# Reading an antibody interface on a Paenibacillus LuxR-family protein

The binder covers a mostly helical surface where hydrophobic side chains lie among lysines, arginines and glutamates. The target is a LuxR-family regulatory protein from Paenibacillus, and the binder is an antibody Fv.

Target sequence: MSLDLQIIRINLYPVFKELKAKYGLTKRETQVIEALTIYGENNHNLGSRLKVSENTIKNHMSRILVKTKLSSARELQALILRSLMSFE

Starting Fv: VH: QVQLQQPGAELVRPGASVKLSCKASGYTSRFEDYNWFKQRPDQGLEWIGRIKSLTGEAHYNQKFKDKAILTVDRSSSTAYMQLSSLTSEDSAVYYCTREGRTDNSVNALAYWGQGTSVTVSS VL: DVVMTQTPLSLPVSLGDQASISCRSSQTFSDEFGLNYLHWYLQKPGQSPKLLIYKVSKRASGVPDRFSGSGSGTDFTLKISRVEAEDLGVYFCSQFVNPLETFGGGTKLEIK

Computed backbone of the complex, before any changes:
Amino acid sequence: MSLDLQIIRINLYPVFKELKAKYGLTKRETQVIEALTIYGENNHNLGSRLKVSENTIKNHMSRILVKTKLSSARELQALILRSLMSFE
Amino acid sequence: QVQLQQPGAELVRPGASVKLSCKASGYTSRFEDYNWFKQRPDQGLEWIGRIKSLTGEAHYNQKFKDKAILTVDRSSSTAYMQLSSLTSEDSAVYYCTREGRTDNSVNALAYWGQGTSVTVSS
Amino acid sequence: DVVMTQTPLSLPVSLGDQASISCRSSQTFSDEFGLNYLHWYLQKPGQSPKLLIYKVSKRASGVPDRFSGSGSGTDFTLKISRVEAEDLGVYFCSQFVNPLETFGGGTKLEIK
């Protein structure tokens, strides 16, 4: 069995549920984090995907960063990656 | 329901280093952030820095960048702050803190240790 | 750099008086949607600070309703409608401006 096949299937729901609960994220803020994690898109493309304006994504991201006390989307992505690595 | 336990006092010599501990008990999360504050008499509260338990990544007040090193041991739920090259200016009470619960006091520092009084004397 | 300025530095009162404490931030936070992460703490002598008010106006658990917070932009106020002996101590405002945690210099509430 190749190693690549074993790393494809990661259940992300528990991580996002834990983050939502810990940081008091709204449903919409959680959706932004989920889409950022899965697709890694800029705010314009995230807005298209979530059917909202780019400014709406910027506002959600700003609120998320204040709630999590992170300085950037990159730090947020690193936090999520580290949480997945420690799940097992 | 979070309690933060800090030793009451540390007596140290000038030029030495000290490592202060902050042990968490009660409800804990791997996403815990620890903040550290310095309080000298009549000086108020100065933010030293914050460390994220899960990543070990720290942000520092520029004033303390060369004075303090923050670490965390997740297996023991203990945060540490090492202070180096101690002088009389470092004599103070040092607090560790954590943020409040998600639905009531997120972002606010709802949990405070009792503080460690560091005395630097010859 | 963010500076939080509290006035007055000392506030002598008689028990039962109303007290009002001001906090001013040197900058409006970048929260263009109106959220303010401004908090108030009380530190009694020999104790660590305790959270009183979070996000401008929300009382922490167990805080009596005689405490109220208000304000917006750069100007914030903590009011105590009837001061009791247990309310004496030093009051701090704080604001989070990523990544900084900034506290005001404190206001000592004391008996005349």

All structures and binding effects here are computed, and none is measured. Binder residues carry HC (heavy chain) or LC (light chain), and unprefixed residues belong to the target. Numbering is sequential along each chain. Each candidate is compared with the parent sequence, meaning the best design so far.

## Candidate 1

The substitutions are HC K52→N + LC F33→G. In CDR-H2, HC K52 hydrogen-bonds to the T68 backbone and rests on L70, while LC F33 in CDR-L1 lies against N59 and R63.

Note that this pair weakens predicted affinity. No reliable pose emerges, though shortening one side chain and deleting the other plausibly costs both reach and buried surface.

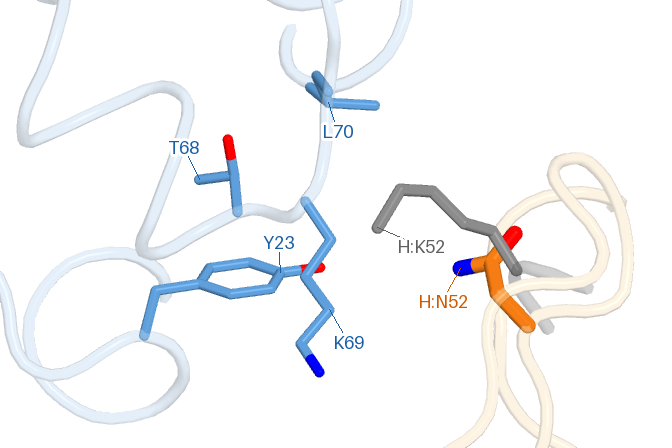
HC K52→N near Y23, T68, K69 and L70, with the old side chain gray, the new one orange and target residues blue. Here and below, any dashes link polar atoms that lie close in one sampled model; the discussion ignores those that don't recur across predictions.

## Candidate 2

Next is HC L54→N + LC F96→W. HC L54 nestles among L79, R82 and S83, and LC F96 in CDR-L3 covers V66 and K69.

This variant should bind less tightly than the parent sequence, going by the prediction. Its placement is uncertain. An amide may suit the L79 patch poorly, or tryptophan may crowd V66.

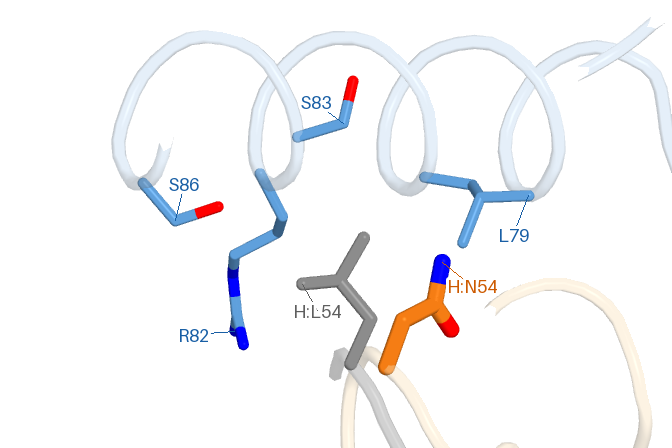
HC L54→N overlaid on the parent pose, near L79, R82, S83 and S86.

## Candidate 3

In HC E57→L + LC S30→N, the first position puts a negative charge near E75, and the second has no lasting target contact.

With both present, the hold on the target is predicted to tighten greatly. HC L57 lies against E75, while LC N30 still makes no steady contact. Replacing repulsion with packing is the likely explanation, although neither change is tested alone. This becomes the parent sequence.

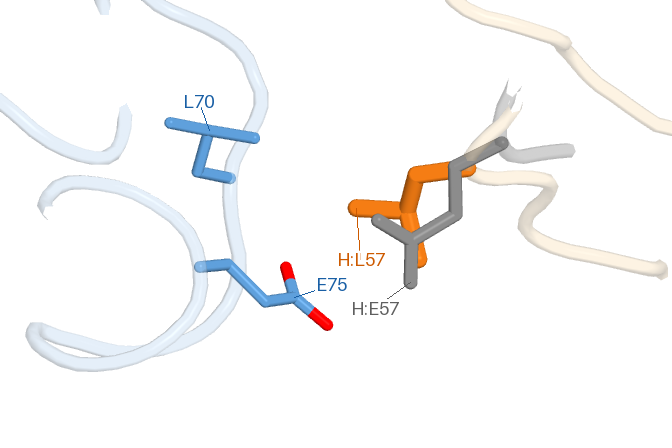
HC E57→L beside L70 and E75.

## Candidate 4

Here we have HC R30→L + HC L57→N. HC R30 in CDR-H1 forms a salt bridge with E18 and hydrogen-bonds to S86 and the S83 backbone. HC L57 touches E75.

The bottom line is much poorer predicted binding, with no trustworthy pose. Leucine cannot reproduce arginine's polar contacts, and asparagine may also pack less well.

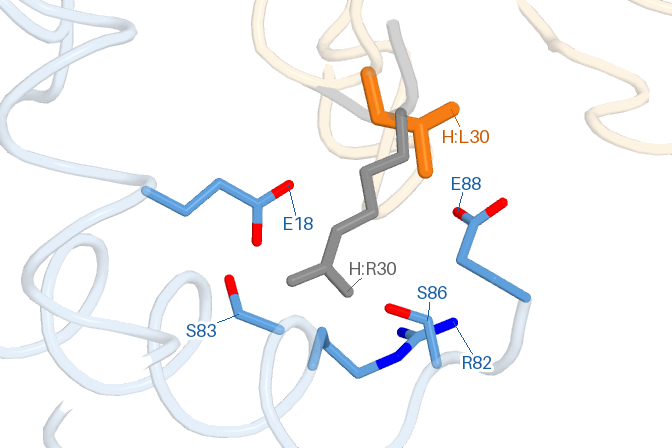
HC R30→L overlaid on the parent pose, near E18, R82, S83 and S86.

## Candidate 5

This one combines HC R50→Y + HC N107→S + LC F33→W + LC E101→K. HC R50 leans on K69 despite their like charges, HC N107 hydrogen-bonds to K69 through its backbone, and LC E101 forms a salt bridge with it. LC F33 now touches S62.

The set sharply weakens computed affinity and leaves the pose unresolved. Turning K69's acidic partner into a lysine is one suspect among several.

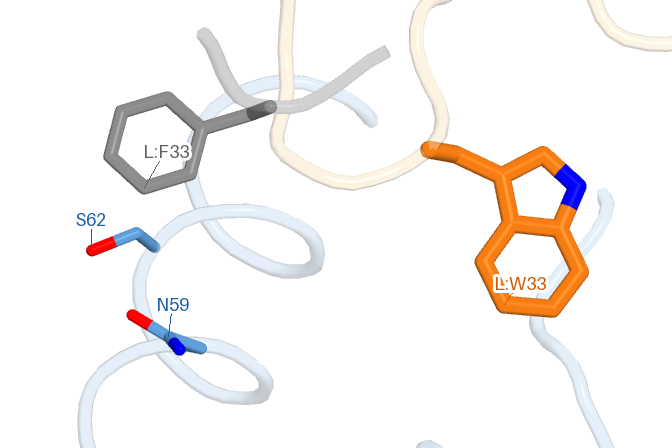
LC F33→W overlaid on the parent pose, near N59 and S62.

## Candidate 6

Consider HC K52→N + HC L54→I + HC N107→Y + LC N98→Y. HC K52 engages T68 and L70, HC L54 the L79 patch, and HC N107 K69. LC N98 hydrogen-bonds to the L65 and L70 backbones.

The variant is expected to bind far less tightly than its parent. Without a dependable pose, I can only suggest that the tyrosines crowd the area around K69.

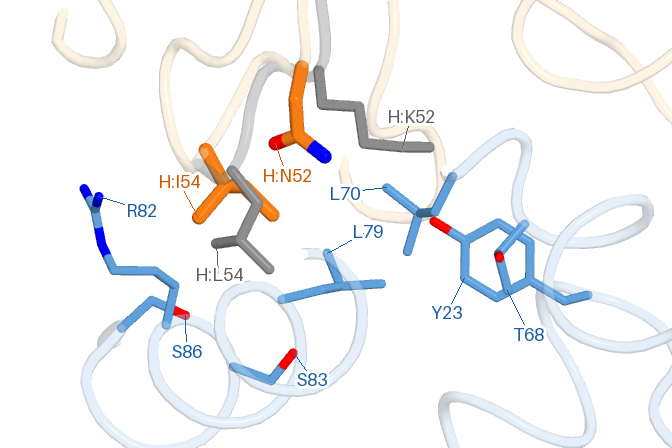
HC L54→I + HC K52→N overlaid on the parent pose, near Y23, T68, L70, L79, R82 and S83.

## Candidate 7

HC R50→L + HC L109→M alters the arginine against K69 and a CDR-H3 leucine that only grazes that lysine.

Given this pair, the modelled grip loosens greatly. HC L50 still touches K69, and HC M109 remains peripheral. Despite some new contacts elsewhere, the LC E101 salt bridge to K69 and the HC H59 hydrogen bond to S71 disappear. The arginine may help organize its neighbors, outweighing its awkward charge.

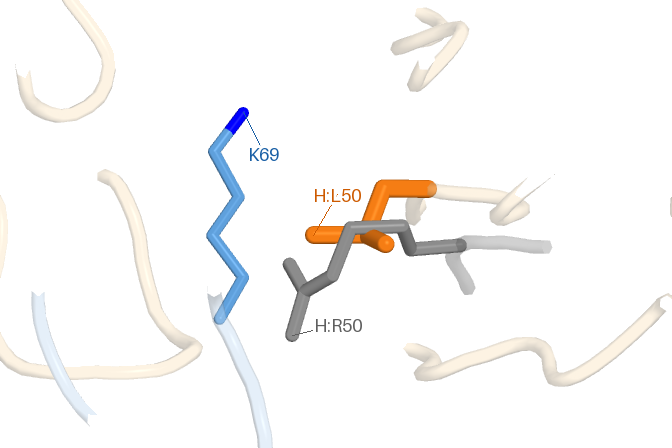
HC R50→L beside K69.

## Candidate 8

LC F33→L + LC F96→Y changes the rings lying on S62 and on V66 and K69, respectively.

The upshot is improved predicted binding. LC L33 reaches R63 as well as S62, LC Y96 keeps the old ring's contacts, and LC N98 trades its L70 backbone bond for one to S71. Leucine may fit this helix face better, but the credit belongs to the pair, which is carried forward.

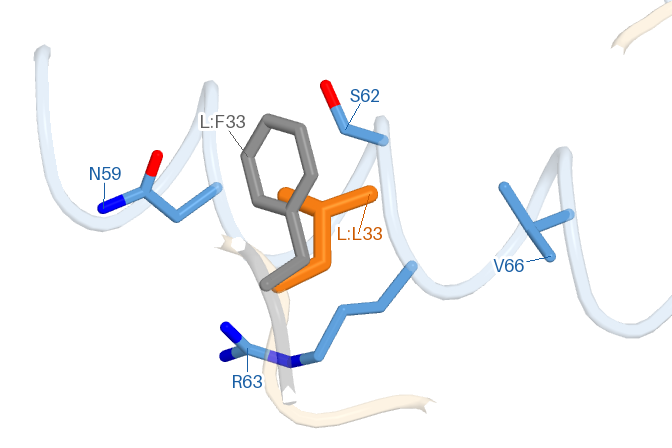
LC F33→L among N59, S62, R63 and V66.

## Candidate 9

Now take HC T55→L + LC Y96→E. HC T55 contacts L79 and R82, with a backbone hydrogen bond to the latter, and LC Y96 spans V66 and K69.

Together they lower predicted affinity. HC L55 moves onto A78 and L79, leaving R82. LC E96 touches K69 without forming a salt bridge and gives up V66, so it probably sacrifices hydrophobic cover for little return.

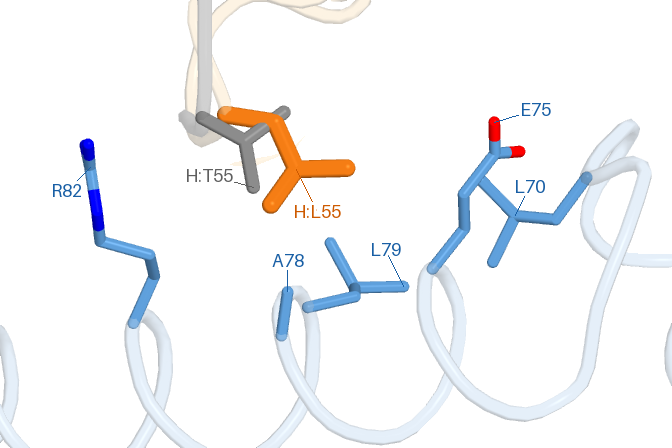
HC T55→L near L70, E75, A78, L79 and R82.

## Candidate 10

HC R30→W + HC L54→Q replaces the arginine linking E18, S83 and S86, and the leucine set against L79, R82 and S83.

This variant should bind far more weakly than the parent, according to the model. HC W30 merely brushes S86. HC Q54 hydrogen-bonds to R82 but leaves L79 and S83, and neighboring CDR-H2 contacts fall away. The glutamine's bond apparently cannot offset these losses.

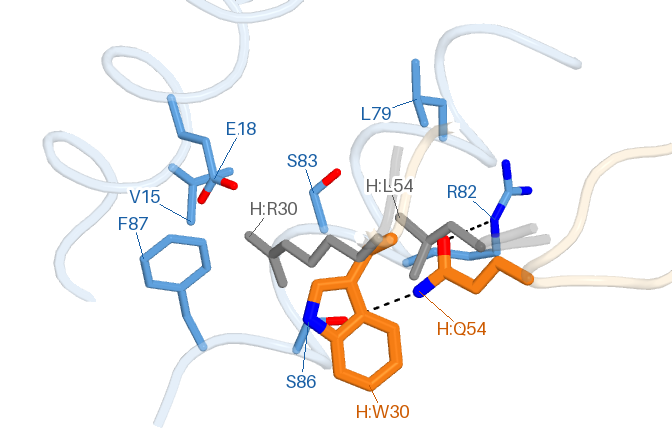
HC R30→W + HC L54→Q near E18, L79, R82, S83, S86 and F87.

## Candidate 11

HC D33→E + HC D103→G involves aspartates on the fringe of the interface. HC D33 skims T68 and K69, and HC D103 in CDR-H3 skims A21 and G24.

With these in place, the predicted hold tightens. HC E33 reaches K69 for a salt bridge, and HC G103 makes backbone-to-backbone hydrogen bonds with A21 and K22. HC E99 switches from K69 to K22, replacing HC E32 as its partner. Extra reach and a more flexible loop probably both help. The parent sequence takes both substitutions.

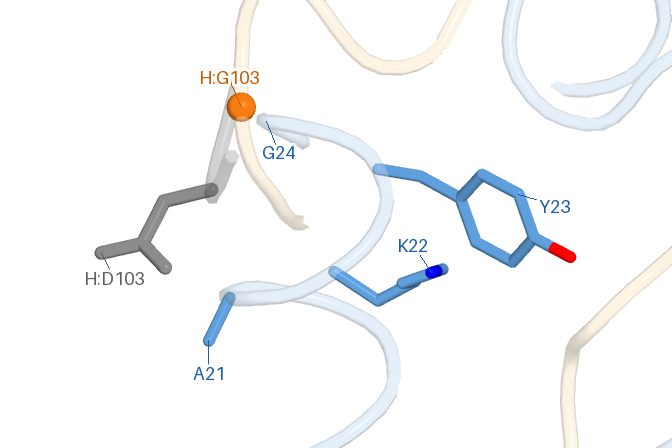
HC D103→G beside A21, K22, Y23 and G24.

## Candidate 12

In HC T55→V + HC G100→Y, the threonine sits on L79 and R82, and the glycine's backbone hydrogen-bonds to K22.

The net result is poorer computed binding. HC V55 preserves the packing, but HC Y100 makes no steady contact, and the HC F31 backbone bond to Y23 goes too. A bulky ring may distort CDR-H3 where it approaches K22.

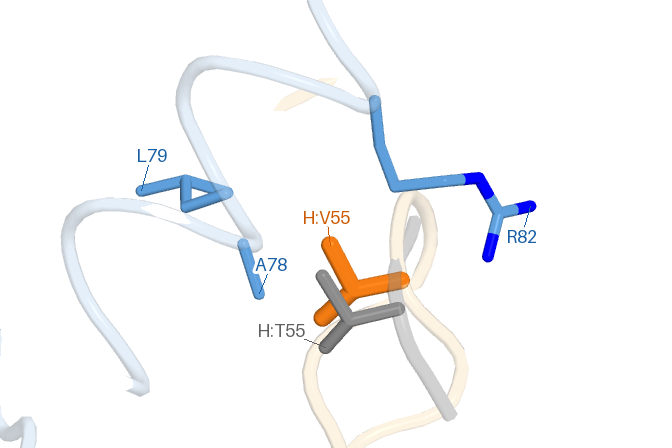
HC T55→V near A78, L79 and R82.

## Candidate 13

This candidate is HC R101→E + HC N104→D + HC V106→S + LC Y37→F. HC R101 bonds to K22 through its backbone, HC N104 has no steady contact, HC V106 lies on K22 and Y23, and LC Y37 on V66.

The combination raises predicted affinity. HC E101 keeps the backbone bond, HC D104 stays free, HC S106 hydrogen-bonds to the K22 backbone, and LC F37 adds K67. A more acidic loop plausibly suits this lysine-rich surface, even though the HC E33 salt bridge to K69 lapses. All four enter the parent sequence.

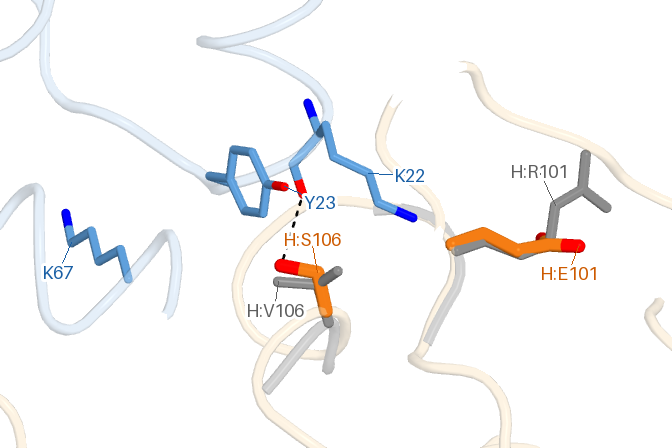
HC V106→S + HC R101→E near K22, Y23 and K67.

## Candidate 14

LC L33→I + LC Y96→L changes the residues on S62 and R63 and on V66 and K69.

The variant is predicted to bind about as well as the parent, which stays. LC I33 adds V66, and LC L96 keeps both of tyrosine's partners, suggesting that LC position 96 needs hydrophobic cover more than a ring.

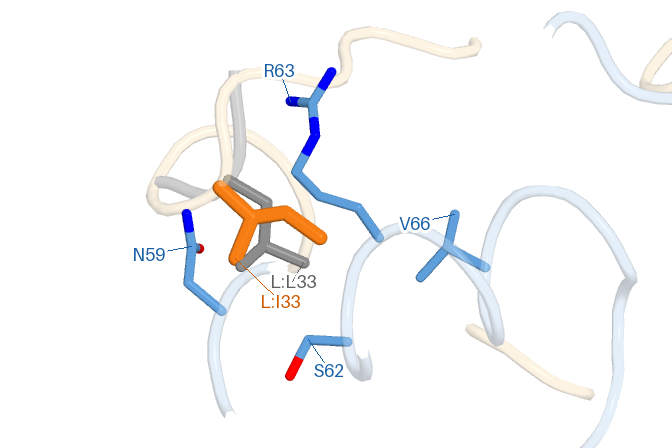
LC L33→I among N59, S62, R63 and V66.

## Candidate 15

LC L35→Y + LC F37→V redistributes bulk in CDR-L1, where LC L35 touches R63 and V66, and LC F37 touches V66 and K67.

With both made, the computed grip holds roughly steady, so the parent is kept. LC V37 nearly loses contact, but LC Y35 takes over V66 and K67, apparently compensating.

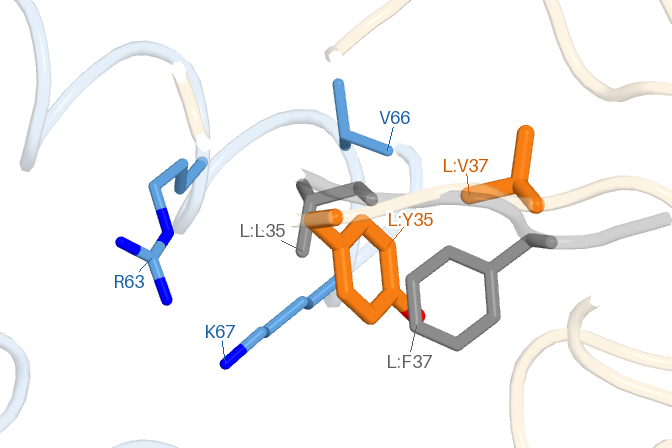
LC L35→Y + LC F37→V near R63, V66 and K67.

## Candidate 16

HC R30→F + LC L35→R replaces the partner of E18 and S86, along with the leucine on R63 and V66.

It comes down to much poorer predicted binding. HC F30 still lies against E18, S83 and F87, but the salt bridge and S86 bond are gone. LC R35 only grazes K67, and LC F37 leaves V66. Lost charge pairing and a new cation in a basic region could both contribute.

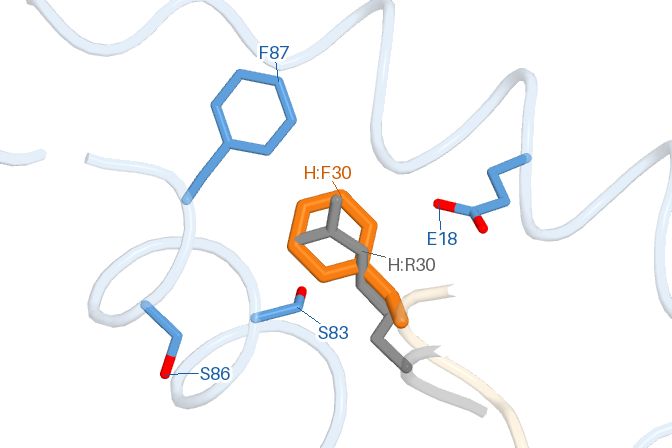
HC R30→F among E18, S83, S86 and F87.

## Candidate 17

For HC R50→D + LC L33→H, the arginine rests on K69, while the leucine touches S62 and R63 and bonds to R63 through its backbone.

This pair cuts modelled affinity sharply. The pose shifts, HC D50 finds no steady partner, LC H33 keeps only R63 packing, and HC N107 loses its K69 bond. An acid looks attractive near K69, but aspartate may be too short to fill the arginine's role.

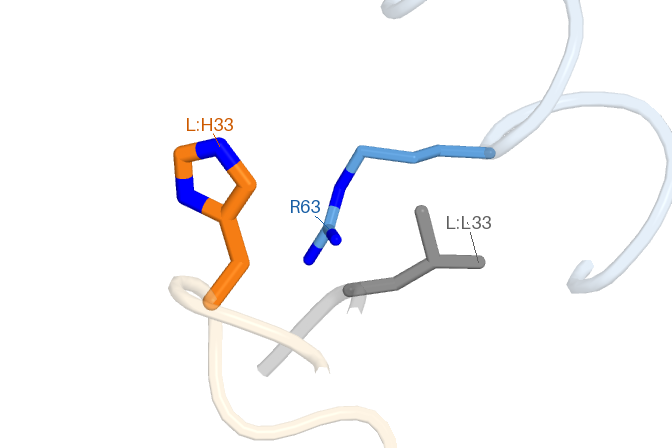
LC L33→H beside R63, with the parent overlaid on the new pose.

## Candidate 18

Here the set is HC E101→W + HC T102→R + LC L33→S + LC L35→Y. HC E101 bonds to K22 through its backbone, HC T102 skims A21 and K22, and the LC leucines cover S62, R63 and V66.

This variant should roughly match the parent in predicted binding and does not replace it. Both HC positions keep their contacts, LC S33 hydrogen-bonds to R63, and LC Y35 lies against it. The HC side chains probably matter little here, which cautions against crediting HC E101's charge for candidate 13.

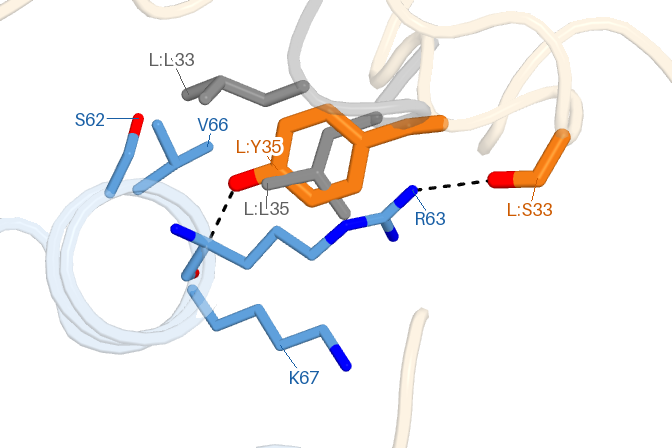
LC L33→S + LC L35→Y near S62, R63, V66 and K67, with the parent overlaid on the new pose.

## What this target wants

The best design overall is candidate 13, which includes the substitutions from candidates 3, 8 and 11. It is predicted to bind far better than the start, with a confidently modelled interface.

Final Fv: VH: QVQLQQPGAELVRPGASVKLSCKASGYTSRFEEYNWFKQRPDQGLEWIGRIKSLTGLAHYNQKFKDKAILTVDRSSSTAYMQLSSLTSEDSAVYYCTREGETGDSSNALAYWGQGTSVTVSS VL: DVVMTQTPLSLPVSLGDQASISCRSSQTFNDELGLNFLHWYLQKPGQSPKLLIYKVSKRASGVPDRFSGSGSGTDFTLKISRVEAEDLGVYFCSQYVNPLETFGGGTKLEIK

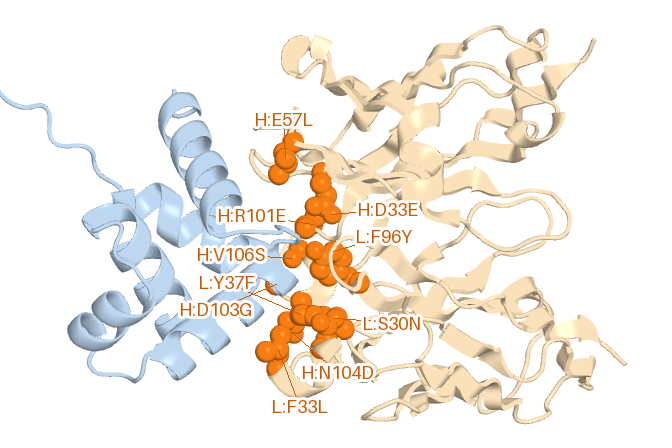
The final complex, with the target pale blue, the binder pale orange and side chains that differ from the start as orange spheres.

On the heavy chain, the predictions favor HC R30 against E18 and S86, with hydrophobic HC F31 and HC L54 around L79 and S83. They also favor keeping HC K52 at the T68 backbone and HC R50 beside K69, and placing leucine at HC 57 next to E75. K22 is best served by HC E99's acid and a close CDR-H3 backbone, with small residues at HC 100, 103 and 106.

On the light chain, they favor LC E101 paired with K69 and largely hydrophobic cover over R63, V66 and K67 from LC 33, 35, 37 and 96, with some freedom in shape.

The changes to avoid are replacing HC R30 or HC R50, putting an amide at HC 54, adding bulk at HC 100, and setting charges against V66 or an acid beside E75. Since every candidate changes several residues, each of these preferences is an inference from combinations.